Edits to an antibody Fv against a SWIM-type domain-containing protein

The target was a SWIM-type domain-containing protein from Actinomycetes: MKIRFIRVLGIRARSPVVLAAANDYLVHWQPRDGWTCNCSPDTYPDCPHIPAVESLLDPKVTHTTNQ

The starting Fv, numbered sequentially along each chain, was: VH: EVQLVESGGGLVQPGGSLRLSCAASGFDLGFYNMNWVRQAPGKGLEWVGEIRDMLNSGTTHYAESVKGRFTISRDDSKNSLYLQMNSLKTEDTAVYYCARRIPRVYNTGGGGRNSHPWGQGTTVTVSS VL: DIVMTQTPLSLSVTPGQPASISCKSSQSLQSSGGSYGLNWVLQKPGQSPQRLIYEASKRFSGVPDRFSGSGSGTDFTLKISRVEAEDVGVYYCMQDRNPITFGQGTKLEIK

Predicted structure:
Amino acid sequence: MKIRFIRVLGIRARSPVVLAAANDYLVHWQPRDGWTCNCSPDTYPDCPHIPAVESLLDPKVTHTTNQ
Amino acid sequence: EVQLVESGGGLVQPGGSLRLSCAASGFDLGFYNMNWVRQAPGKGLEWVGEIRDMLNSGTTHYAESVKGRFTISRDDSKNSLYLQMNSLKTEDTAVYYCARRIPRVYNTGGGGRNSHPWGQGTTVTVSS
Amino acid sequence: DIVMTQTPLSLSVTPGQPASISCKSSQSLQSSGGSYGLNWVLQKPGQSPQRLIYEASKRFSGVPDRFSGSGSGTDFTLKISRVEAEDVGVYYCMQDRNPITFGQGTKLEIK
């Protein structure tokens, strides 16, 4: 799976967002919406793209560290 | 606040053309697959077509009833979605809505997602 | 195309009583991750549609907890535990695989 990060603005930024391409699918994260992917359950019964993108990302990008 | 506003509807004769617009605010249109949905008077909801996100913005899909006559496009610089309708028929008479496709969600907890509203719609009437 | 079949098509309910609407898909919407792509939408009289439920059972923010969705595979249900006057309208199930398709709608009235 080819992953390319398009935009990474962490949880403490003014407008936090993770935007990534996983093959041909757009994966994004925002605090209000959580992780999302534009893939289809017709092709991928379980989305493989979100876990793959999240696994390459430092957890501090989407999480605060005060726990 | 997420908002979608449709415009461009009107009265047109069979065989005519119209271009509908959908202005998005409060979110980046390019992050989402976007849909057009219509509702004929007194009828249920009917999907018209979709355009995929900014990675795949040339990819569109259409209902058989409109294929070859309708074209969906978007302009990311204006955060807007368009529906070009050609060769209009009386059965195309409807209220037309744009809507954001709800993407796949992973590992959400028990809390709800923010609602993704539909716009108010724009009315197209195809009549002689 | 995935055909969505709703029953009943019309429902008249005494205020405070429960209501239940069934939706059946012509193909399985099951995913091992629990994501079914099954949504419920309400259109109140004279209004545009509003979303209630996504992924078969998850409420959108602001939707009252008297609305609950359930089901898997091909069989799905929307329940309203205690119907209120504001719940009047037409309820659609909708699957959001390709192409998106809707049930016929269920008109809910207060008697």

All structures and binding effects described here were predicted by computation, not measured in a laboratory.

Trial 1 made heavy-chain Y32F/Y106R. Y32 had hydrogen-bonded to target H28, while Y106 lay against target I50 and P51 and shared a backbone hydrogen bond with W35. Predicted binding after these edits was about unchanged, and the starting design remained the current lead. R106 formed a salt bridge with target E54, but the bonds to H28 and W35 disappeared, so gains and losses may have cancelled.

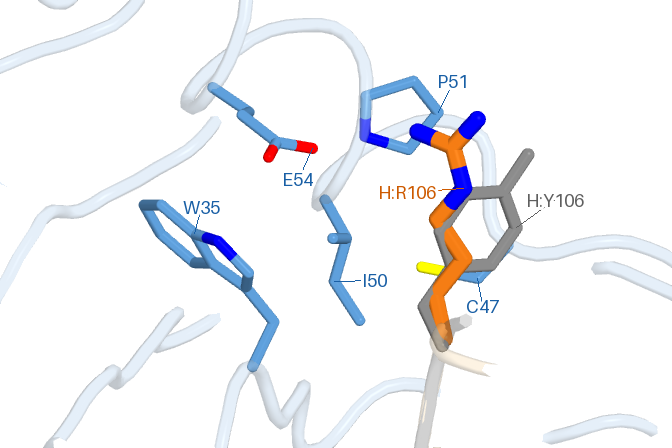
Heavy-chain Y106R near target W35, I50, P51 and E54, with the old side chain gray, the new one orange and target residues blue. These views use one predicted model apiece and draw its polar contacts as dashes; the description keeps to bonds found in a majority of the models.

Trial 2 combined heavy-chain F31Y with light-chain N98L. F31 had rested on target V17, L19 and H28 and bonded to N38 through its backbone; the N98 backbone had bonded to target D42. The edits left the Fv a stronger predicted binder, and it became the current lead. Y31 kept the same contacts, whereas L98 had no lasting ones. The contacts did not explain the gain, and neither edit was tested alone.

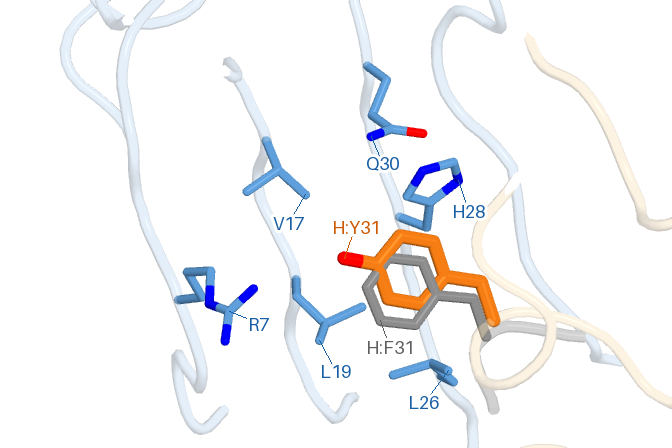
Heavy-chain F31Y near target V17, L19, L26 and H28.

Trial 3 made heavy-chain Y32H/P103Q. In the current lead, Y32 hydrogen-bonded to target D33 and P103 sat against target T36. With this modification, predicted affinity fell sharply, and the edits were dropped. The variant could not be placed reliably on the target. Removing proline may have loosened CDR-H3, although the histidine could also have been responsible.

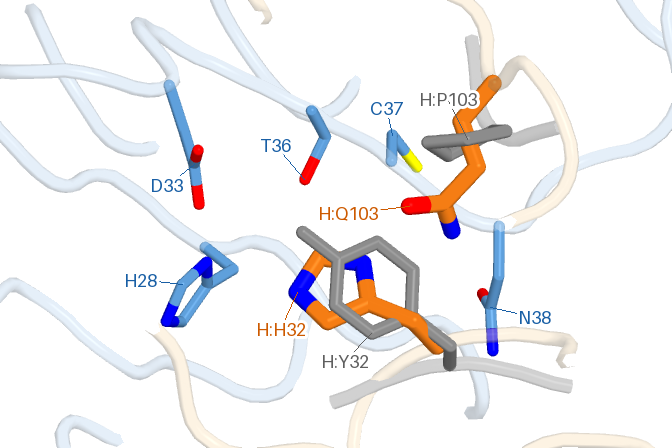
Heavy-chain Y32H/P103Q near target H28, D33, T36 and N38.

Trial 4 made heavy-chain D53T/R104I/Y106F. D53 had touched target L26 and hydrogen-bonded to N38, and Y106 had met target W35 and I50. R104 had lain along target C37, C39, P41 and C47, bonding to the backbones of C37, Y44 and P45. Computed affinity worsened greatly, and the current lead stood. No dependable binding geometry emerged. Isoleucine lacks arginine's reach and side-chain hydrogen bonds, a plausible cause that was not separated from the other edits.

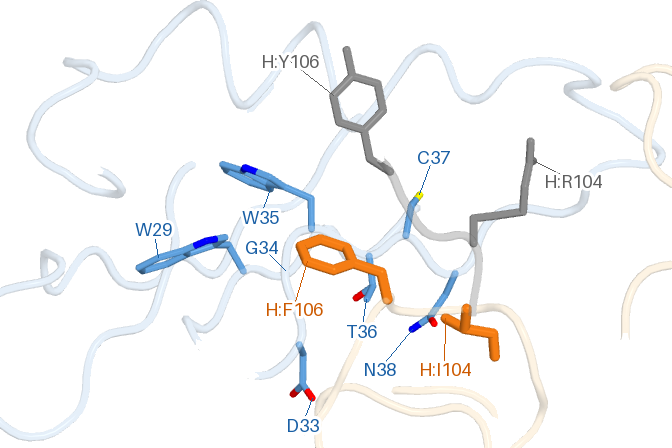
Heavy-chain R104I/Y106F, laid onto the earlier design's pose, near target W35, T36, C37 and N38.

Trial 5 made heavy-chain Y32F/D53E/Y106W, replacing the partners of target D33, of L26 and N38, and of W35 and I50, respectively. Predicted binding afterwards was greatly reduced, and the variant was discarded. W106 preserved the tyrosine's contacts, but F32 and E53 lost the hydrogen bonds to target D33 and N38. Glutamate retains aspartate's charge, so its extra length may have spoiled the fit at N38.

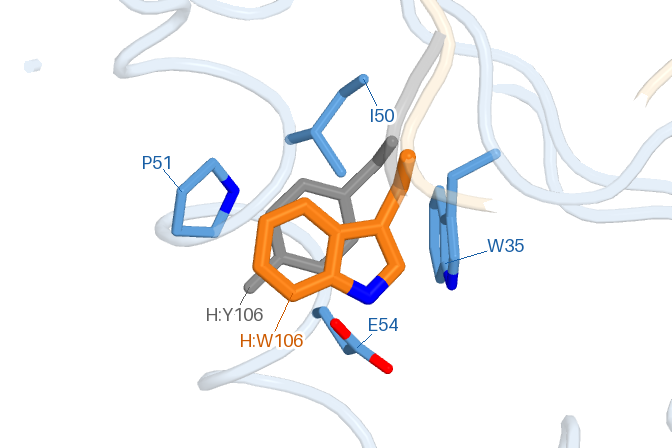
Heavy-chain Y106W near target W35, I50, P51 and E54.

Trial 6 made heavy-chain G30L/L55V/N56D. G30 had grazed target L26, L55 had covered target A21 and L26, and N56 had bonded to the target D24 backbone. The edits left a much weaker predicted binder and were not kept. V55 still reached its patch, but L30 found no stable partner and D56 lost the hydrogen bond. Aspartate may have been repelled by target D24, or replacing glycine may have strained CDR-H1.

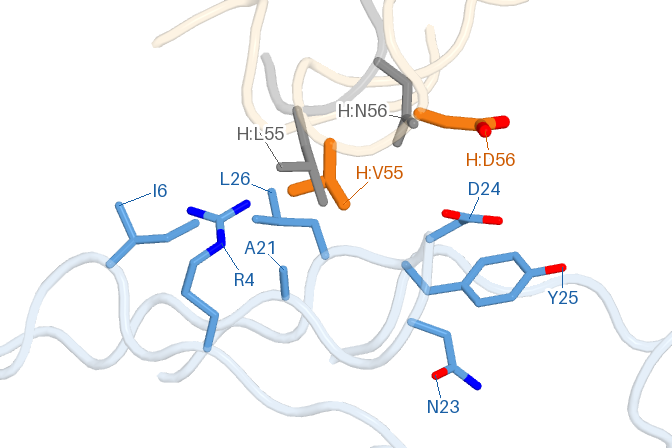
Heavy-chain L55V/N56D near target A21, D24, Y25 and L26.

Trial 7 made heavy-chain Y31S/D53I. Y31 had covered target V17, L19 and H28, D53 had touched target L26, and both had bonded to target N38. The modified Fv's expected affinity fell steeply, leaving the current lead in place. The Fv shifted, and both new residues only brushed target L26 and N38. Losing an aromatic ring and a polar anchor together probably undermined this side of the interface.

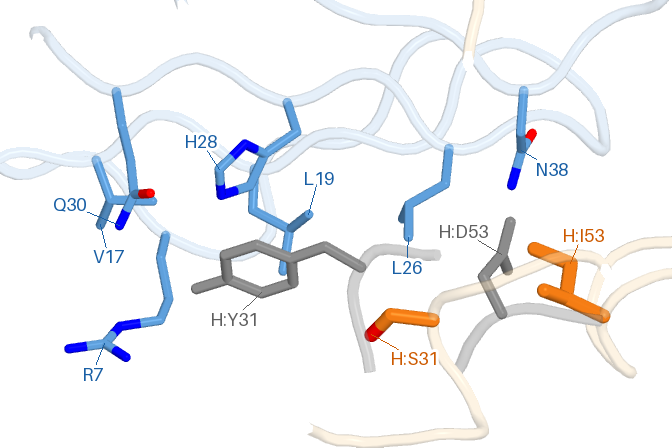
Heavy-chain Y31S/D53I near target V17, L19, L26, H28 and N38.

Trial 8 made light-chain S31T/S32K. S31 had skimmed target P41 and D42, and S32 had rested on target P45. Predicted affinity was roughly maintained, and the edits were not carried forward. Both residues engaged this target loop more closely, with K32 adding a backbone bond to P41. Those gains were perhaps offset as light-chain Y36 left target P41 and heavy-chain Y32 released target D33.

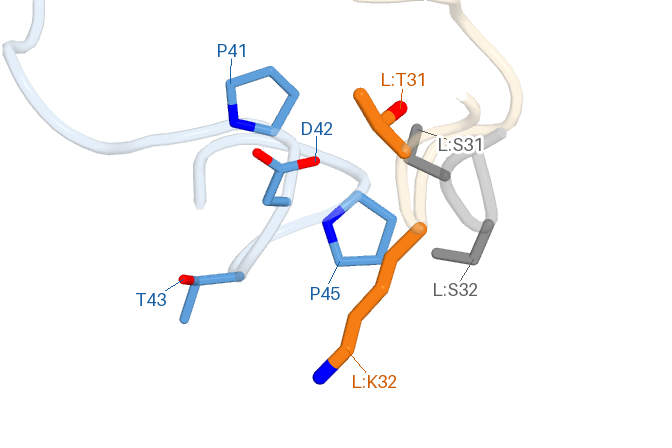
Light-chain S31T/S32K near target P41, D42, T43 and P45.

Trial 9 combined heavy-chain L55I/Y106R with light-chain G37V. L55 had contacted target A21 and L26, Y106 had met target W35 and I50, and G37 had no consistent partner. Predicted binding after these edits improved, and the variant became the current lead. I55 also reached target Y25, while V37 pressed against target D42, to which light-chain S31 now hydrogen-bonded. R106 formed the salt bridge with target E54 and, unlike in trial 1, kept the backbone bond to W35. Added contacts in several regions probably helped, but no single edit could be credited.

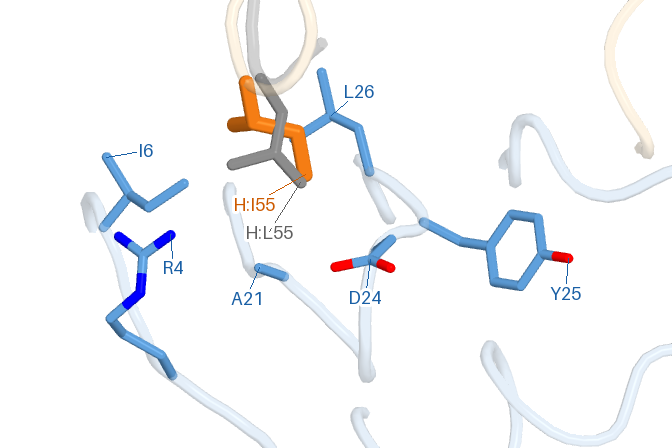
Heavy-chain L55I near target A21, D24, Y25 and L26.

Trial 10 made heavy-chain N56K/N114I. N56 had bonded to the target D24 backbone, whereas N114 had no persistent contact. The edits left a weaker predicted binder and were set aside. K56 lay against target D24 without that bond, I114 remained unengaged, and light-chain S31 lost its bonds to target D42. An opposite charge near D24 apparently did not make up for the missing hydrogen bonds.

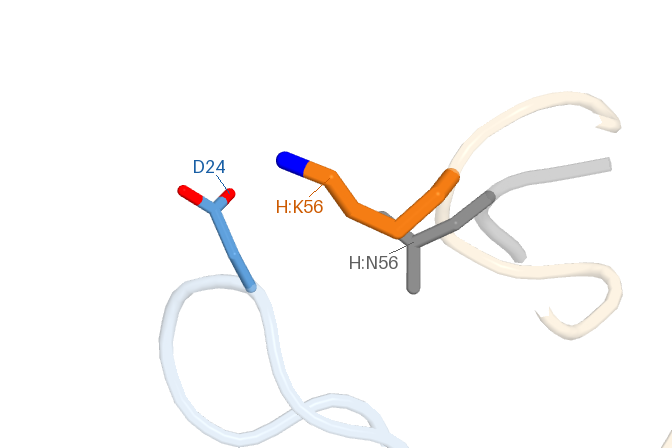
Heavy-chain N56K beside target D24.

Trial 11 made heavy-chain N56K/G112K/N114I. Of the old residues, only N56 had steadily engaged the target, at D24. Modelled affinity fell with this modification, and the current lead was retained. I114 now touched target R32, but K112 found no partner, and the hydrogen bonds to target D24 and D42 were again absent, a likely cause shared with trial 10.

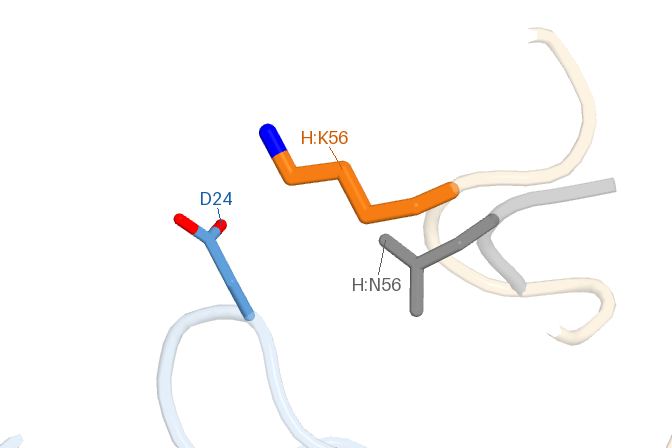
Heavy-chain N56K and target D24.

Trial 12 combined heavy-chain D28N/R106I with light-chain Y36Q. D28 had grazed target Q30, R106 had held target W35, I50 and E54, and Y36 had spanned target P41, D42 and P45. Computed affinity worsened, and the edits were dropped. I106 retained only target I50, while N28 and Q36 made no lasting contact. The loss of the polar bonds at heavy-chain 106 and of the ring against the target's prolines may both have contributed.

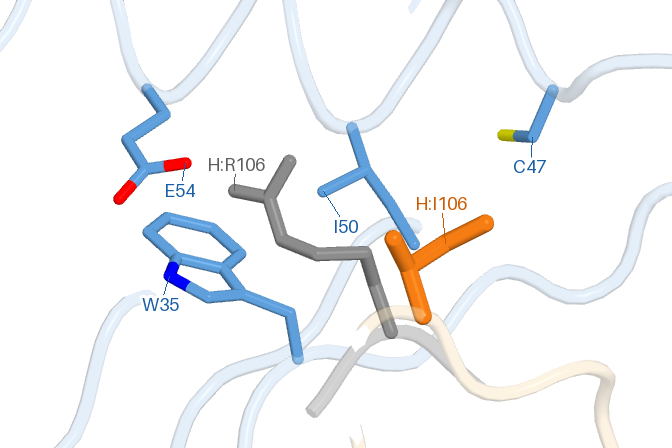
Heavy-chain R106I near target W35, C47, I50 and E54.

Trial 13 combined heavy-chain D53I/R106M with light-chain V37H. D53 had engaged target L26 and N38, R106 had held target W35, I50 and E54, and V37 had touched target D42. Predicted binding afterwards was greatly reduced, and the current lead stood. The modelled complex was too uncertain to assign contacts. Nonpolar side chains could supply neither the hydrogen bond to target N38 nor the salt bridge to E54, which may explain the decline.

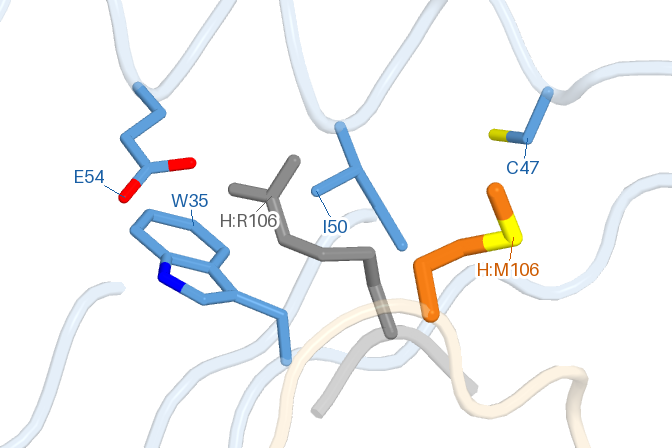
Heavy-chain R106M near target W35, C47, I50 and E54.

Trial 14 paired heavy-chain Y32N with light-chain Y36M. Y32 had only brushed target H28, D33, T36 and N38, while Y36 had lain across target P41, D42 and P45. The pair left a weaker predicted binder and was not kept. N32 skimmed target N38, M36 disengaged, and light-chain S31 lost its bonds to target D42. A flat ring may have suited the proline-containing loop better than flexible methionine or glutamine, although neither replacement was tested alone.

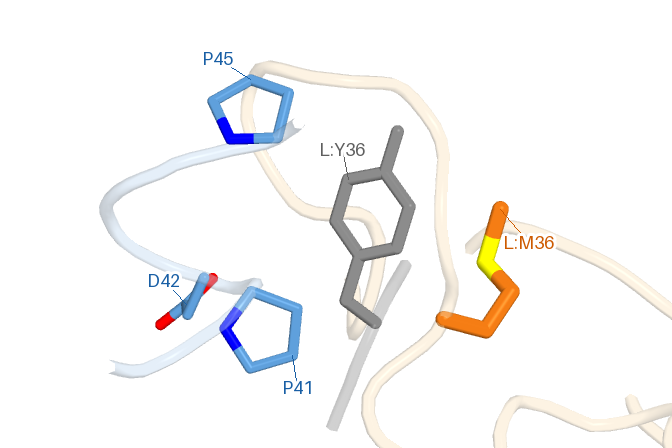
Light-chain Y36M near target P41, D42 and P45.

Trial 15 combined heavy-chain Y31K/Y32R with light-chain S32I. Y31 had covered target V17, L19, L26 and H28 and bonded to N38. Y32 had made glancing contacts nearby, as had S32 with target P45. The modified Fv's predicted affinity fell sharply, and it was discarded. No reliable arrangement of the complex was found. Positive charges in place of rings were probably a poor match for this largely hydrophobic surface.

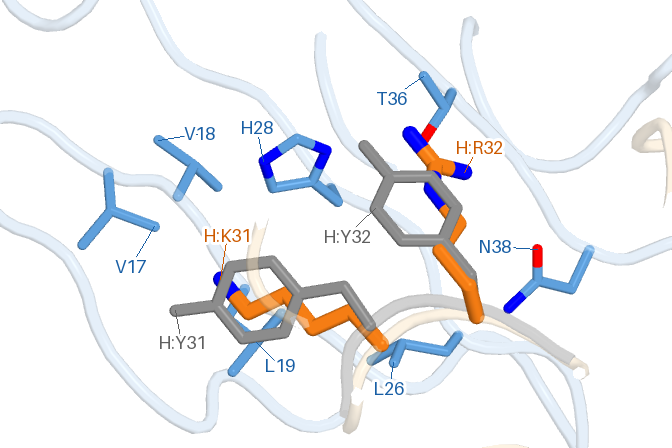
Heavy-chain Y31K/Y32R, laid onto the earlier design's pose, near target V17, L19, L26 and H28.

Trial 16 combined heavy-chain F27Y/Y32V with light-chain E55M. F27 had no regular target contact, Y32 had lightly touched target H28, D33, T36 and N38, and E55 had rested on target P41. Expected affinity worsened greatly, and the current lead was retained. The Fv shifted, Y27 and M55 lacked stable partners, V32 only grazed target N38, and light-chain Y36 left target P41 and P45. The replaced residues may have helped orient the Fv despite their modest contacts.

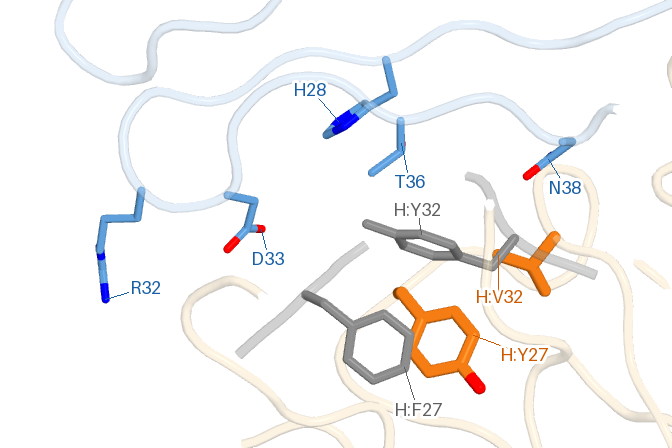
Heavy-chain F27Y/Y32V near target H28, R32, D33, T36 and N38.

The best design came from trial 9 and carried heavy-chain F31Y/L55I/Y106R and light-chain G37V/N98L. Its interface was modelled with confidence, and it was predicted to bind far better than the starting Fv. Its sequence was: VH: EVQLVESGGGLVQPGGSLRLSCAASGFDLGYYNMNWVRQAPGKGLEWVGEIRDMINSGTTHYAESVKGRFTISRDDSKNSLYLQMNSLKTEDTAVYYCARRIPRVRNTGGGGRNSHPWGQGTTVTVSS VL: DIVMTQTPLSLSVTPGQPASISCKSSQSLQSSGGSYVLNWVLQKPGQSPQRLIYEASKRFSGVPDRFSGSGSGTDFTLKISRVEAEDVGVYYCMQDRLPITFGQGTKLEIK

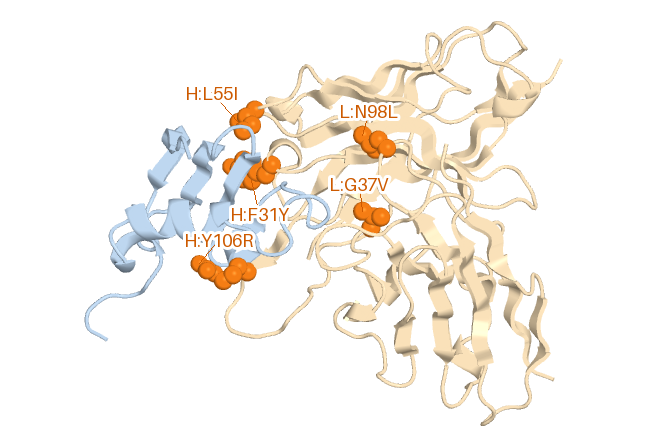
The whole final complex, with the target pale blue, the binder pale orange and side chains that differ from the start as orange spheres.

Overall, the predictions favored an aromatic ring at heavy-chain 31 over target V17, L19, L26 and H28, and an aliphatic side chain at heavy-chain 55 against target A21, Y25 and L26. Beside these, they favored short hydrogen-bonding residues, with heavy-chain D53 at target N38 and heavy-chain N56 at the target D24 backbone. In CDR-H3, the preferred arrangement placed heavy-chain P103 on target T36 and paired the backbones of heavy-chain R104 and R106 with target C37 and W35. These arginines also reached the target's cysteine-containing loop and helical E54, respectively. Around target P41, D42 and P45, the predictions favored light-chain Y36, V37 and E55 for packing, S31 for hydrogen bonds and R97 for a salt bridge.

The predictions disfavored every variant that replaced heavy-chain D53, N56, P103 or R104, removed the ring at heavy-chain 31 or light-chain 36, or put isoleucine or methionine at heavy-chain 106. Replacing heavy-chain Y32 never accompanied a predicted gain. Because every trial combined edits, these preferences for individual positions remained inferences.